Q: How does a binder grip a helical surface where greasy side chains lie among charged ones? Burying the first is favorable, but burying the second without a partner is costly.

A: That is the problem posed by this TetR family transcriptional regulator C-terminal domain-containing protein from Actinomycetes. All structures and binding effects here are computed, not measured.

Q: The target sequence is: MANLADFDSRPGQVRDALSRQHRDWLALIESELRHAVDAGEIAELDTGLVAFQIDAVLAAANTALRLGDEDAVDKVRRVVDGFLAPPR

The starting nanobody is: QVQLQESGGGLVQPGGSLRLSCAASGSTLLILMGGWYRQAPGKQREQVATIFGPDDPDYADSVKGRFTISRDNAKNTVYLQMNSLKPEDTAVYYCNAFFLLRRLRFPLSWGQGTQVTVSS

Predicted starting complex, target first:
Amino acid sequence: MANLADFDSRPGQVRDALSRQHRDWLALIESELRHAVDAGEIAELDTGLVAFQIDAVLAAANTALRLGDEDAVDKVRRVVDGFLAPPR
Amino acid sequence: QVQLQESGGGLVQPGGSLRLSCAASGSTLLILMGGWYRQAPGKQREQVATIFGPDDPDYADSVKGRFTISRDNAKNTVYLQMNSLKPEDTAVYYCNAFFLLRRLRFPLSWGQGTQVTVSS
């Protein structure tokens, strides 16, 4: 793992390149959320925040599964479903 | 409702290959996570491969370099390409997948699985 000195002197072009790959994934999630809101499938929400939350919960589930917690997938599903309220 | 169907198992010789498919019914969905798991006789179910996010797969140590997990969002399918198969890979293989915007009211359950048997 690179140490902080490799990225520290500027939030620079290296960090931006690594972040771009992850931003493309988050943008895909945001786009799907926006389509669902526009189609009336879920209530209005902060797509950027919810995409971040979904991504973070997926990372936690991956770790839990590698450690043998077979319930992690169901927990993630329930958490994500909680983010996606039906329209009012 | 999303229903997952495993397929692609069979009997192969050591060194052979199989490709497992885990297909979901319905319209195109964003796959947030896909996973393959296996259970051999007398053992607990273990994770074989998972894919999270855009393209970050994780593999059990016993299959690294031999198995490849992938997904095709257009087909709602998660694949497991299994190469260089060994007798210890003999097991029933189960999949799961989690899709954005499919609200599963029932717990994710393991299906019947697909049997992979590696024997000479």
């Amino acid at each position: 793992m690179a140490n902080l000195a490799d990225f520290d002197s500027r939030p620079g072009q290296v960090r931006d390149a690594l972040s771009r790959q992850h931003r493309d994934w988050l943008a895909l999630i945001e786009s799907e959320l926006r389509h669902a809101v526009d189609a009336g499938e879920i209530a209005e929400l902060d797509t950027g925040l919810v995409a971040f939350q979904i991504d973070a919960v997926l990372a936690a589930a991956n770790t839990a599964l590698r450690l043998g917690d077979e319930d992690a997938v169901d927990k993630v599903r329930r958490v994500v479903d909680g983010f996606l309220a039906p329209p009012r | 409702q999303v229903q997952l169907q495993e397929s692609g198992g069979g009997l192969v010789q050591p060194g052979g290959s199989l490709r497992l498919s885990c297909a979901a019914s319905g319209s195109t969905l964003l796959i947030l996570m896909g996973g393959w798991y296996r259970q051999a006789p007398g053992k607990q179910r273990e994770q074989v491969a998972t894919i999270f996010g855009p393209d970050d797969p994780d593999y059990a140590d016993s299959v690294k370099g031999r198995f490849t997990i992938s997904r095709d969002n257009a087909k709602n399918t998660v694949y497991l390409q299994m190469n260089s198969l060994k007798p210890e890979d003999t097991a029933v293989y189960y999949c799961n997948a989690f899709f954005l915007l499919r609200r599963l009211r029932f717990p994710l359950s393991w299906g019947q699985g697909t049997q992979v048997t590696v024997s000479s």

Numbering is sequential along each chain, with no antibody scheme. Where does the nanobody sit?

A: Its CDR1 lies against the target's W25 and nearby aliphatic residues, CDR2 follows the helix from L58 to R66, and CDR3 reaches L33, A36 and the helix carrying R77. This design is the first lead, and each variant is made from and compared with the current lead.

Q: Does R103D in CDR3 weaken the hold?

A: No, the predicted hold is about the same. Arginine only grazes the target's D81, and aspartate finds no lasting partner. Tolerating a charge reversal suggests that this pairing contributes little. The lead stays.

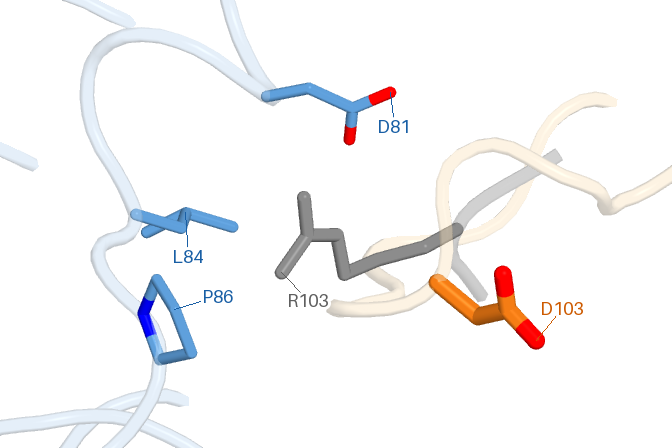
R103D near the target's D81, L84 and P86, with the old side chain gray, the new one orange and target residues blue. Throughout, dashed lines are the polar contacts of just the one model drawn; the text follows the consensus of the predictions, so the two can differ.

Q: Is L30G in CDR1 enhancing, neutral or detrimental?

A: Detrimental, by prediction. Leucine nestles among the target's W25, L28, I29 and E32, while the glycine variant cannot be placed reliably. Removing the side chain probably leaves this largely nonpolar patch uncovered.

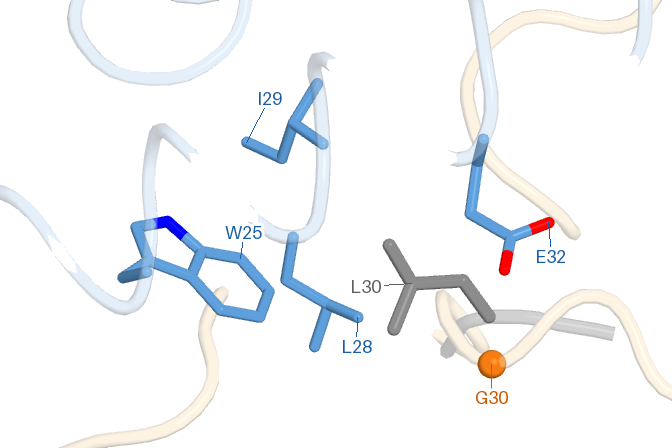
L30G laid onto the earlier pose, beside the target's W25, L28, I29 and E32.

Q: R103Y binds better than the current lead: agree or disagree?

A: Disagree; it is predicted to bind worse. Tyrosine trades the faint touch on the target's D81 for contact with E41. That exchange does not explain the loss.

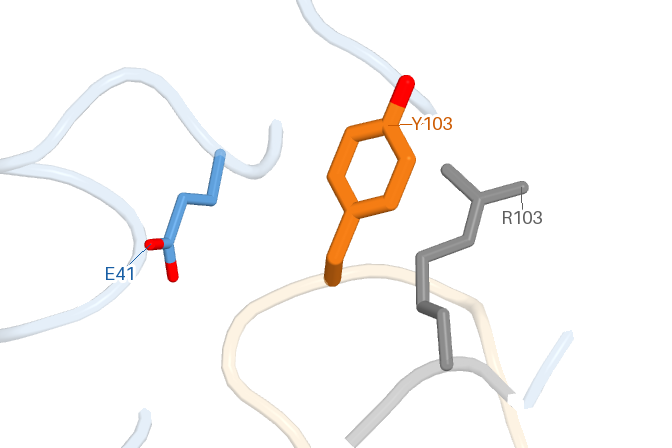
R103Y beside the target's E41, with the old binder laid onto the new pose.

Q: Does L100F in CDR3 loosen the grip?

A: Yes, the predicted grip is far weaker. Leucine rests against the target's E32 and L33; with phenylalanine, no dependable pose emerges. Both are hydrophobic, so the broad, flat ring may simply be the wrong shape.

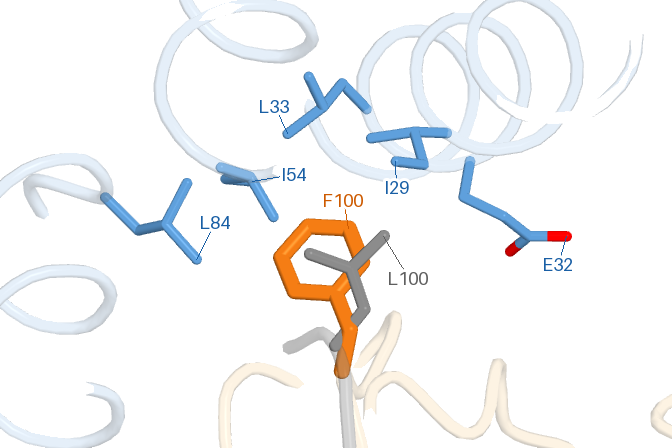
L100F among the target's I29, E32, L33, I54 and L84.

Q: How would you classify L32Y in CDR1?

A: Strongly detrimental in the model. Leucine sits between the target's W25, I54 and L58, and the variant's placement is uncertain. Tyrosine plausibly crowds this greasy hollow and brings a hydroxyl that is costly to bury.

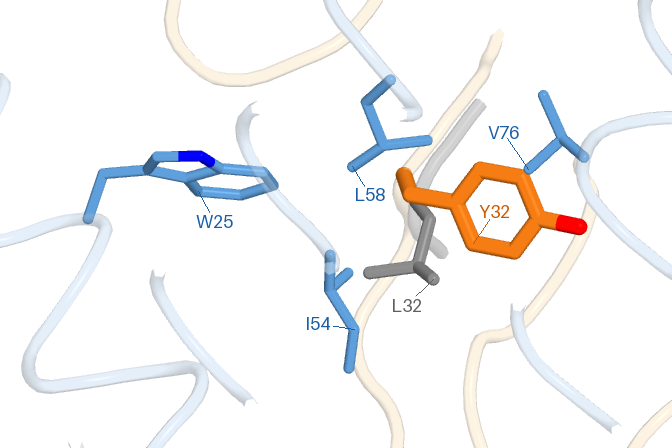
L32Y among the target's W25, I54, L58 and V76.

Q: Suppose I claim that L30I/G53N/Y59W binds better.

A: I disagree; predicted binding is far worse, with no trustworthy pose. In the lead, L30 covers the target's W25 patch, while in CDR2, G53 skims W25 and Y59 makes no lasting contact. Isoleucine's different branching or asparagine's added bulk could disturb the fit, but neither is tested alone.

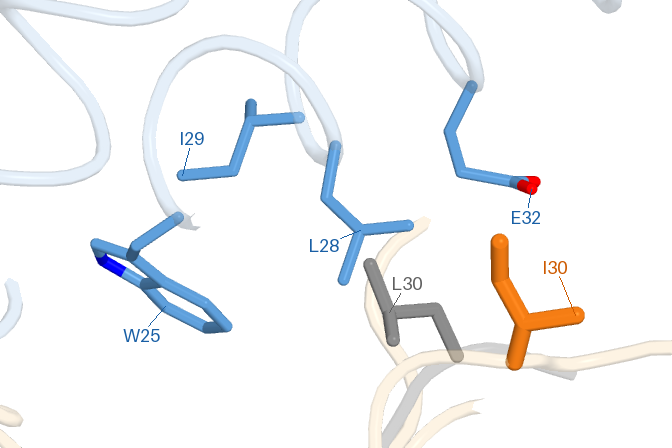
L30I beside the target's W25, L28, I29 and E32.

Q: Does F98L/R103S/R105P, all in CDR3, reduce the hold?

A: No, the predicted hold becomes far firmer, and this is now the current lead. L98 keeps phenylalanine's contacts with the target's V76 and R77 but gives up V80. S103 hydrogen-bonds to D81, which arginine only brushed. Position 105, previously unengaged, gains a backbone hydrogen bond to R77. Proline may stiffen the loop in a useful shape, though the credit belongs to the set.

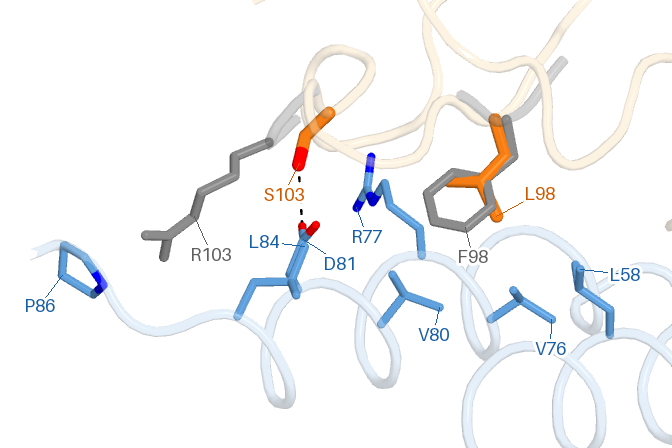
F98L and R103S near the target's V76, R77, V80 and D81.

Q: Is F52Y/L100Y/F106I enhancing, neutral or detrimental?

A: Strongly detrimental, by prediction, and its pose is unresolved. In the lead, F52 of CDR2 lies across the target's L58, A61, N62 and L65, L100 meets E32 and L33, and F106 of CDR3 leans on R77. Another ring at 100 is a suspect, given L100F, but the other substitutions may contribute.

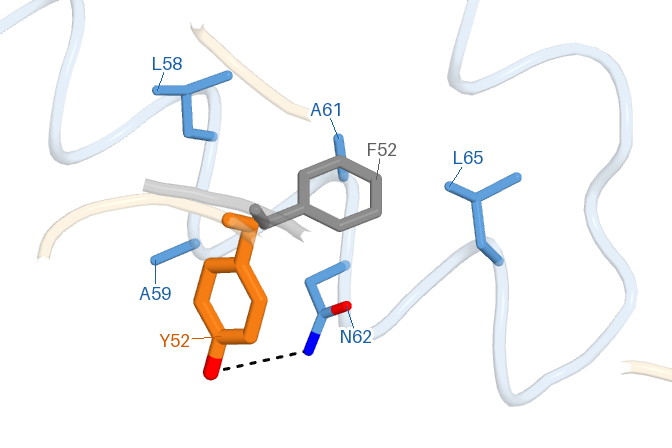
F52Y beside the target's L58, A59, A61, N62 and L65.

Q: L101V in CDR3 is the better binder: agree?

A: No, it is expected to bind worse. Leucine reaches the target's A36, and the shorter valine apparently falls short. A new contact between the binder's T50 and the target's L65 does not compensate.

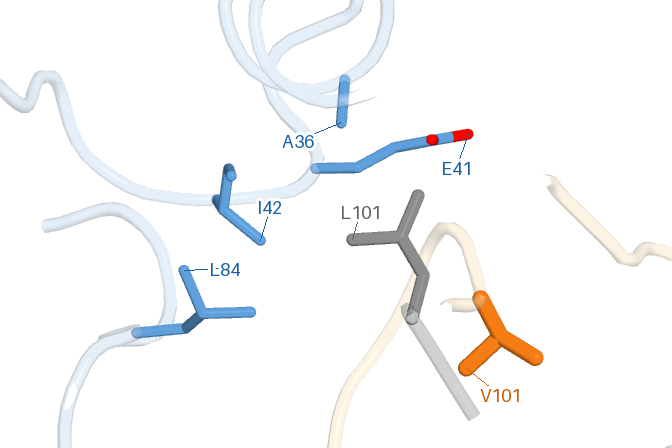
L101V near the target's A36, E41, I42 and L84.

Q: Does D55G/L101T/F106E weaken binding?

A: Yes, greatly, in the prediction. Position 55 in CDR2 grazes the target's Q21 either way. T101 leaves A36 and just brushes L84, and E106 loses R77, although the binder's R102 picks up E41. Shortening 101 echoes L101V, but its share of the loss is unknown.

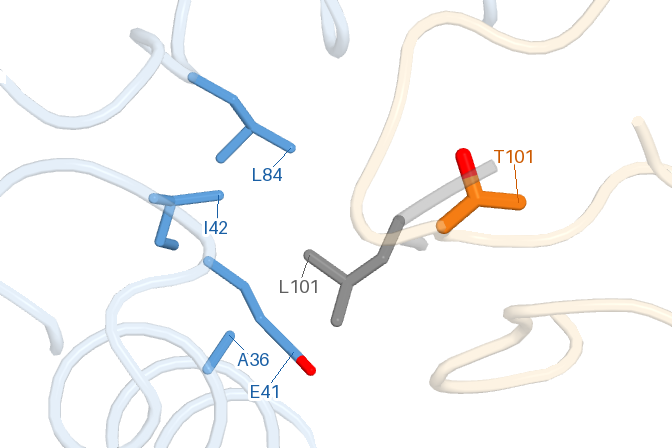
L101T near the target's A36, E41, I42 and L84.

Q: Which class does P105G fall into?

A: Strongly detrimental, as computed. The backbone hydrogen bond to the target's R77 disappears, leaving a faint touch on D81, despite a new bond from the binder's D55 to the target's N62. Proline restricts the backbone and glycine frees it, so loop shape probably matters here.

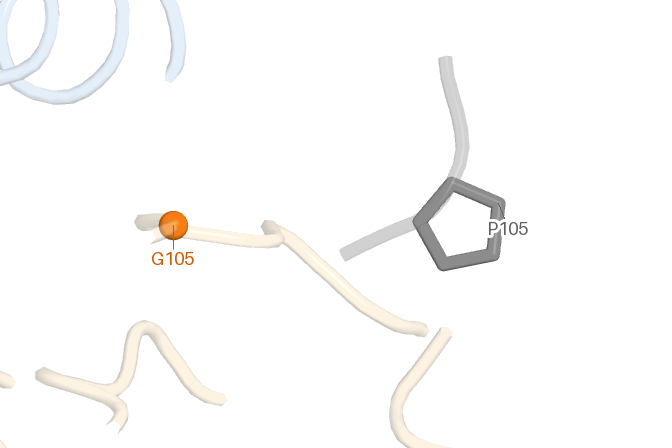
P105G with the old binder laid onto the new pose and no target residue close enough to draw.

Q: Would you agree that F106W binds better?

A: No, it is predicted to be about equal, so the lead stays. Tryptophan keeps the target's R77 and spreads onto D74 and R78. Covering more of this charged surface seems to earn little.

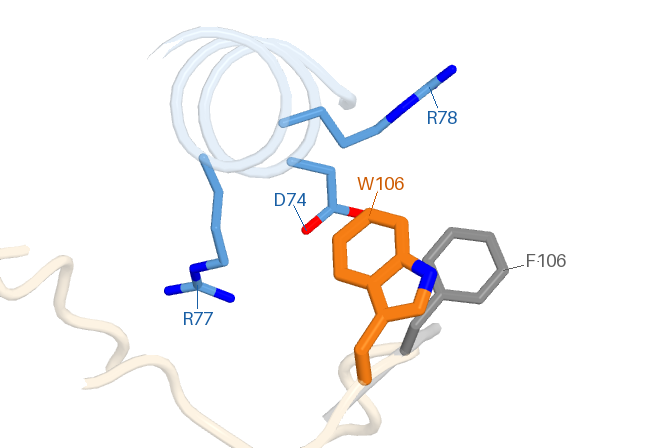
F106W beside the target's D74, R77 and R78.

Q: Does F106D reduce the hold?

A: No, the modelled hold is essentially unaffected, and again the lead stays. Aspartate loses the target's R77, and the binder's P54 leaves Q21. However, the backbones of the binder's P57 and L100 hydrogen-bond to the target's R66 and R77 respectively, and R102 meets D81. These gains may offset the losses; the ring at 106 looks dispensable.

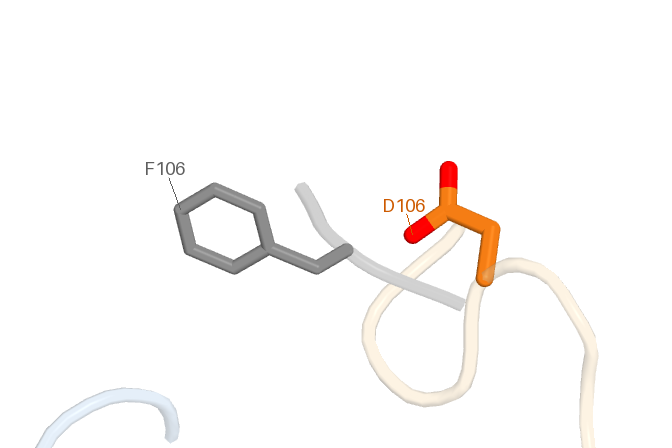
F106D with the old binder laid onto the new pose and no target residue close enough to draw.

Q: How do you classify G53L/D56A/L108V?

A: Strongly detrimental to predicted affinity. L53 presses against the target's W25, which glycine only skimmed. Alanine at 56 in CDR2 loses aspartate's hydrogen bond to N62 and salt bridge with R66, while V108 in CDR3 loses a light touch on V73 and D74. The missing polar bonds are a plausible cause, though not an isolated one.

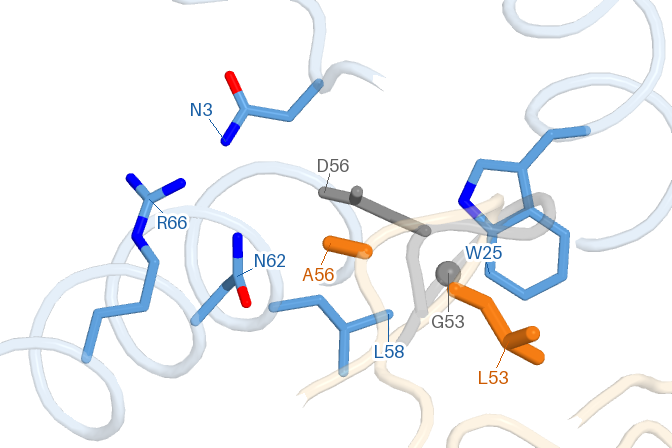
G53L and D56A near the target's W25, L58, N62 and R66.

Q: My claim is that L100N beats the current lead.

A: I disagree; it is predicted to bind far worse. Asparagine lets go of the target's E32 and L33, and the binder's L101 shifts from A36 to L33. Asparagine is near leucine in size but polar, so this position seems to need grease as well as fit.

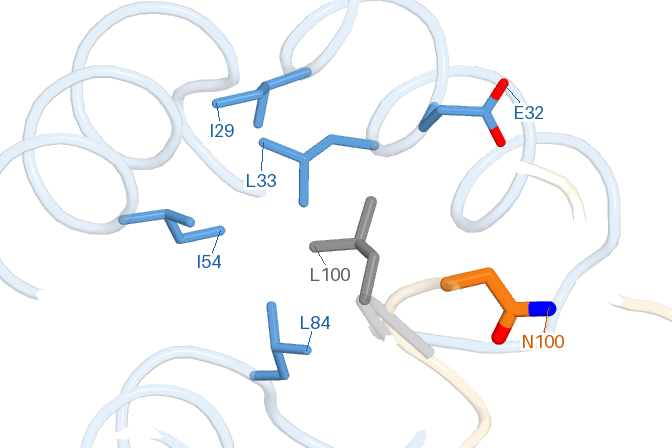
L100N among the target's I29, E32, L33, I54 and L84.

Q: Does F52I/L101T/F106E loosen the grip?

A: Yes, the computed grip is weaker. I52 keeps the target's L58 and N62 but loses A61 and L65, T101 loses A36, and E106 only grazes R77 and D81. Elsewhere, the binder's L30 and D58 stop resting against the target's E32 and R66, despite new hydrogen bonds to Q21 and N62. Reduced nonpolar coverage may be responsible, but the substitutions cannot be separated.

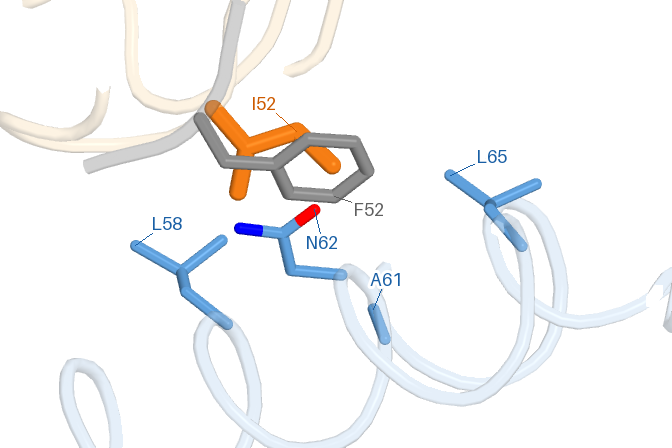
F52I beside the target's L58, A61, N62 and L65.

Q: On the current lead, is L100F enhancing, neutral or detrimental?

A: Strongly detrimental again, by prediction. This time the ring is placed, keeping the target's E32 and L33 and adding L84. Other contacts form with L65, N62 and L84, but the binder's F106 leaves R77. The ring may force a poorer overall fit, even while touching more.

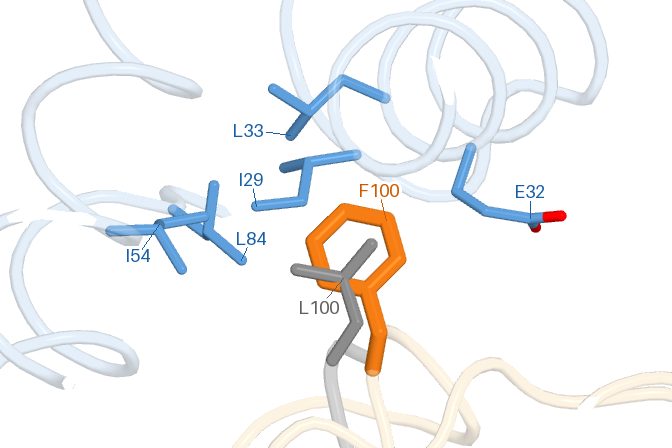
L100F among the target's I29, E32, L33, I54 and L84.

Q: S103K binds better: agree or disagree?

A: Disagree; predicted binding is about equal, and the lead stays. Lysine loses serine's hydrogen bond to the target's D81 and forms no lasting salt bridge, while the binder's T50 meets the target's L65. Serine's bond therefore seems inessential.

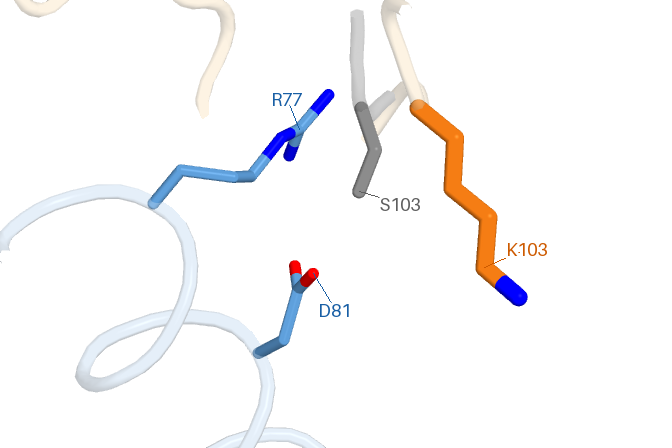
S103K near the target's R77 and D81.

Q: Does M33Y in CDR1 reduce the hold?

A: No, the predicted hold becomes firmer, and this variant takes the lead. Like methionine, tyrosine rests on the target's V73. The binder's T50 gains the target's L65, and P57 gains a backbone hydrogen bond to R66. The stiffer ring may seat the neighboring loop better, but both contacts also appear in variants that bring no improvement.

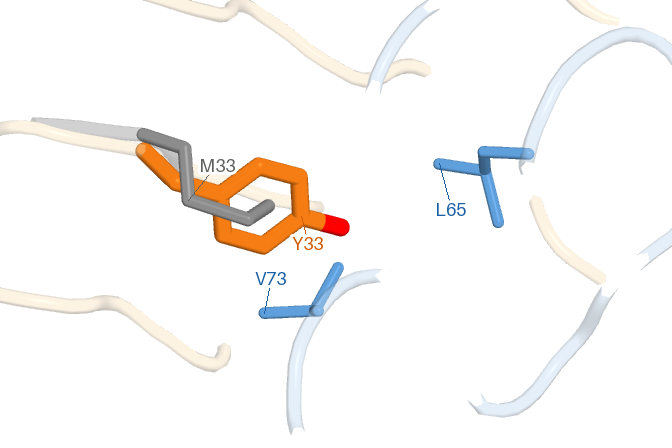
M33Y beside the target's L65 and V73.

Q: Which design is best overall?

A: The one carrying M33Y/F98L/R103S/R105P, predicted to bind far better than the start, with a confidently modelled interface. Its sequence is: QVQLQESGGGLVQPGGSLRLSCAASGSTLLILYGGWYRQAPGKQREQVATIFGPDDPDYADSVKGRFTISRDNAKNTVYLQMNSLKPEDTAVYYCNALFLLRSLPFPLSWGQGTQVTVSS

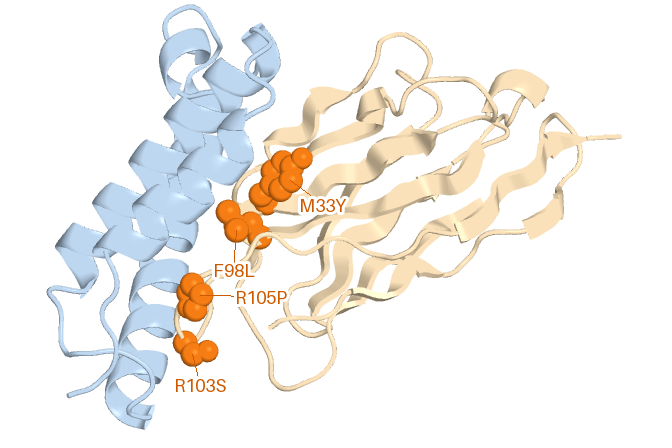
The final complex, target pale blue and binder pale orange, with side chains that differ from the start as orange spheres.

Q: What does this target want from a binder?

A: The predictions favor well-fitted hydrophobic side chains: leucines at binder positions 30 and 32 around the target's W25, at 100 against L33, and at 101, where valine seems too short. They favor tyrosine at 33 over V73 and proline at 105, probably for loop shape. The best design also keeps F52 along L58 to L65, L98 against V76 and R77, and D56 and D58 paired with R66, though none is tested alone.

Positions 103 and 106 tolerate varied chemistry, apart from tyrosine at 103. The predictions argue against glycine at 30 or 105, tyrosine at 32, and rings or polar groups at 100. Extra contact area alone does not reliably improve predicted binding.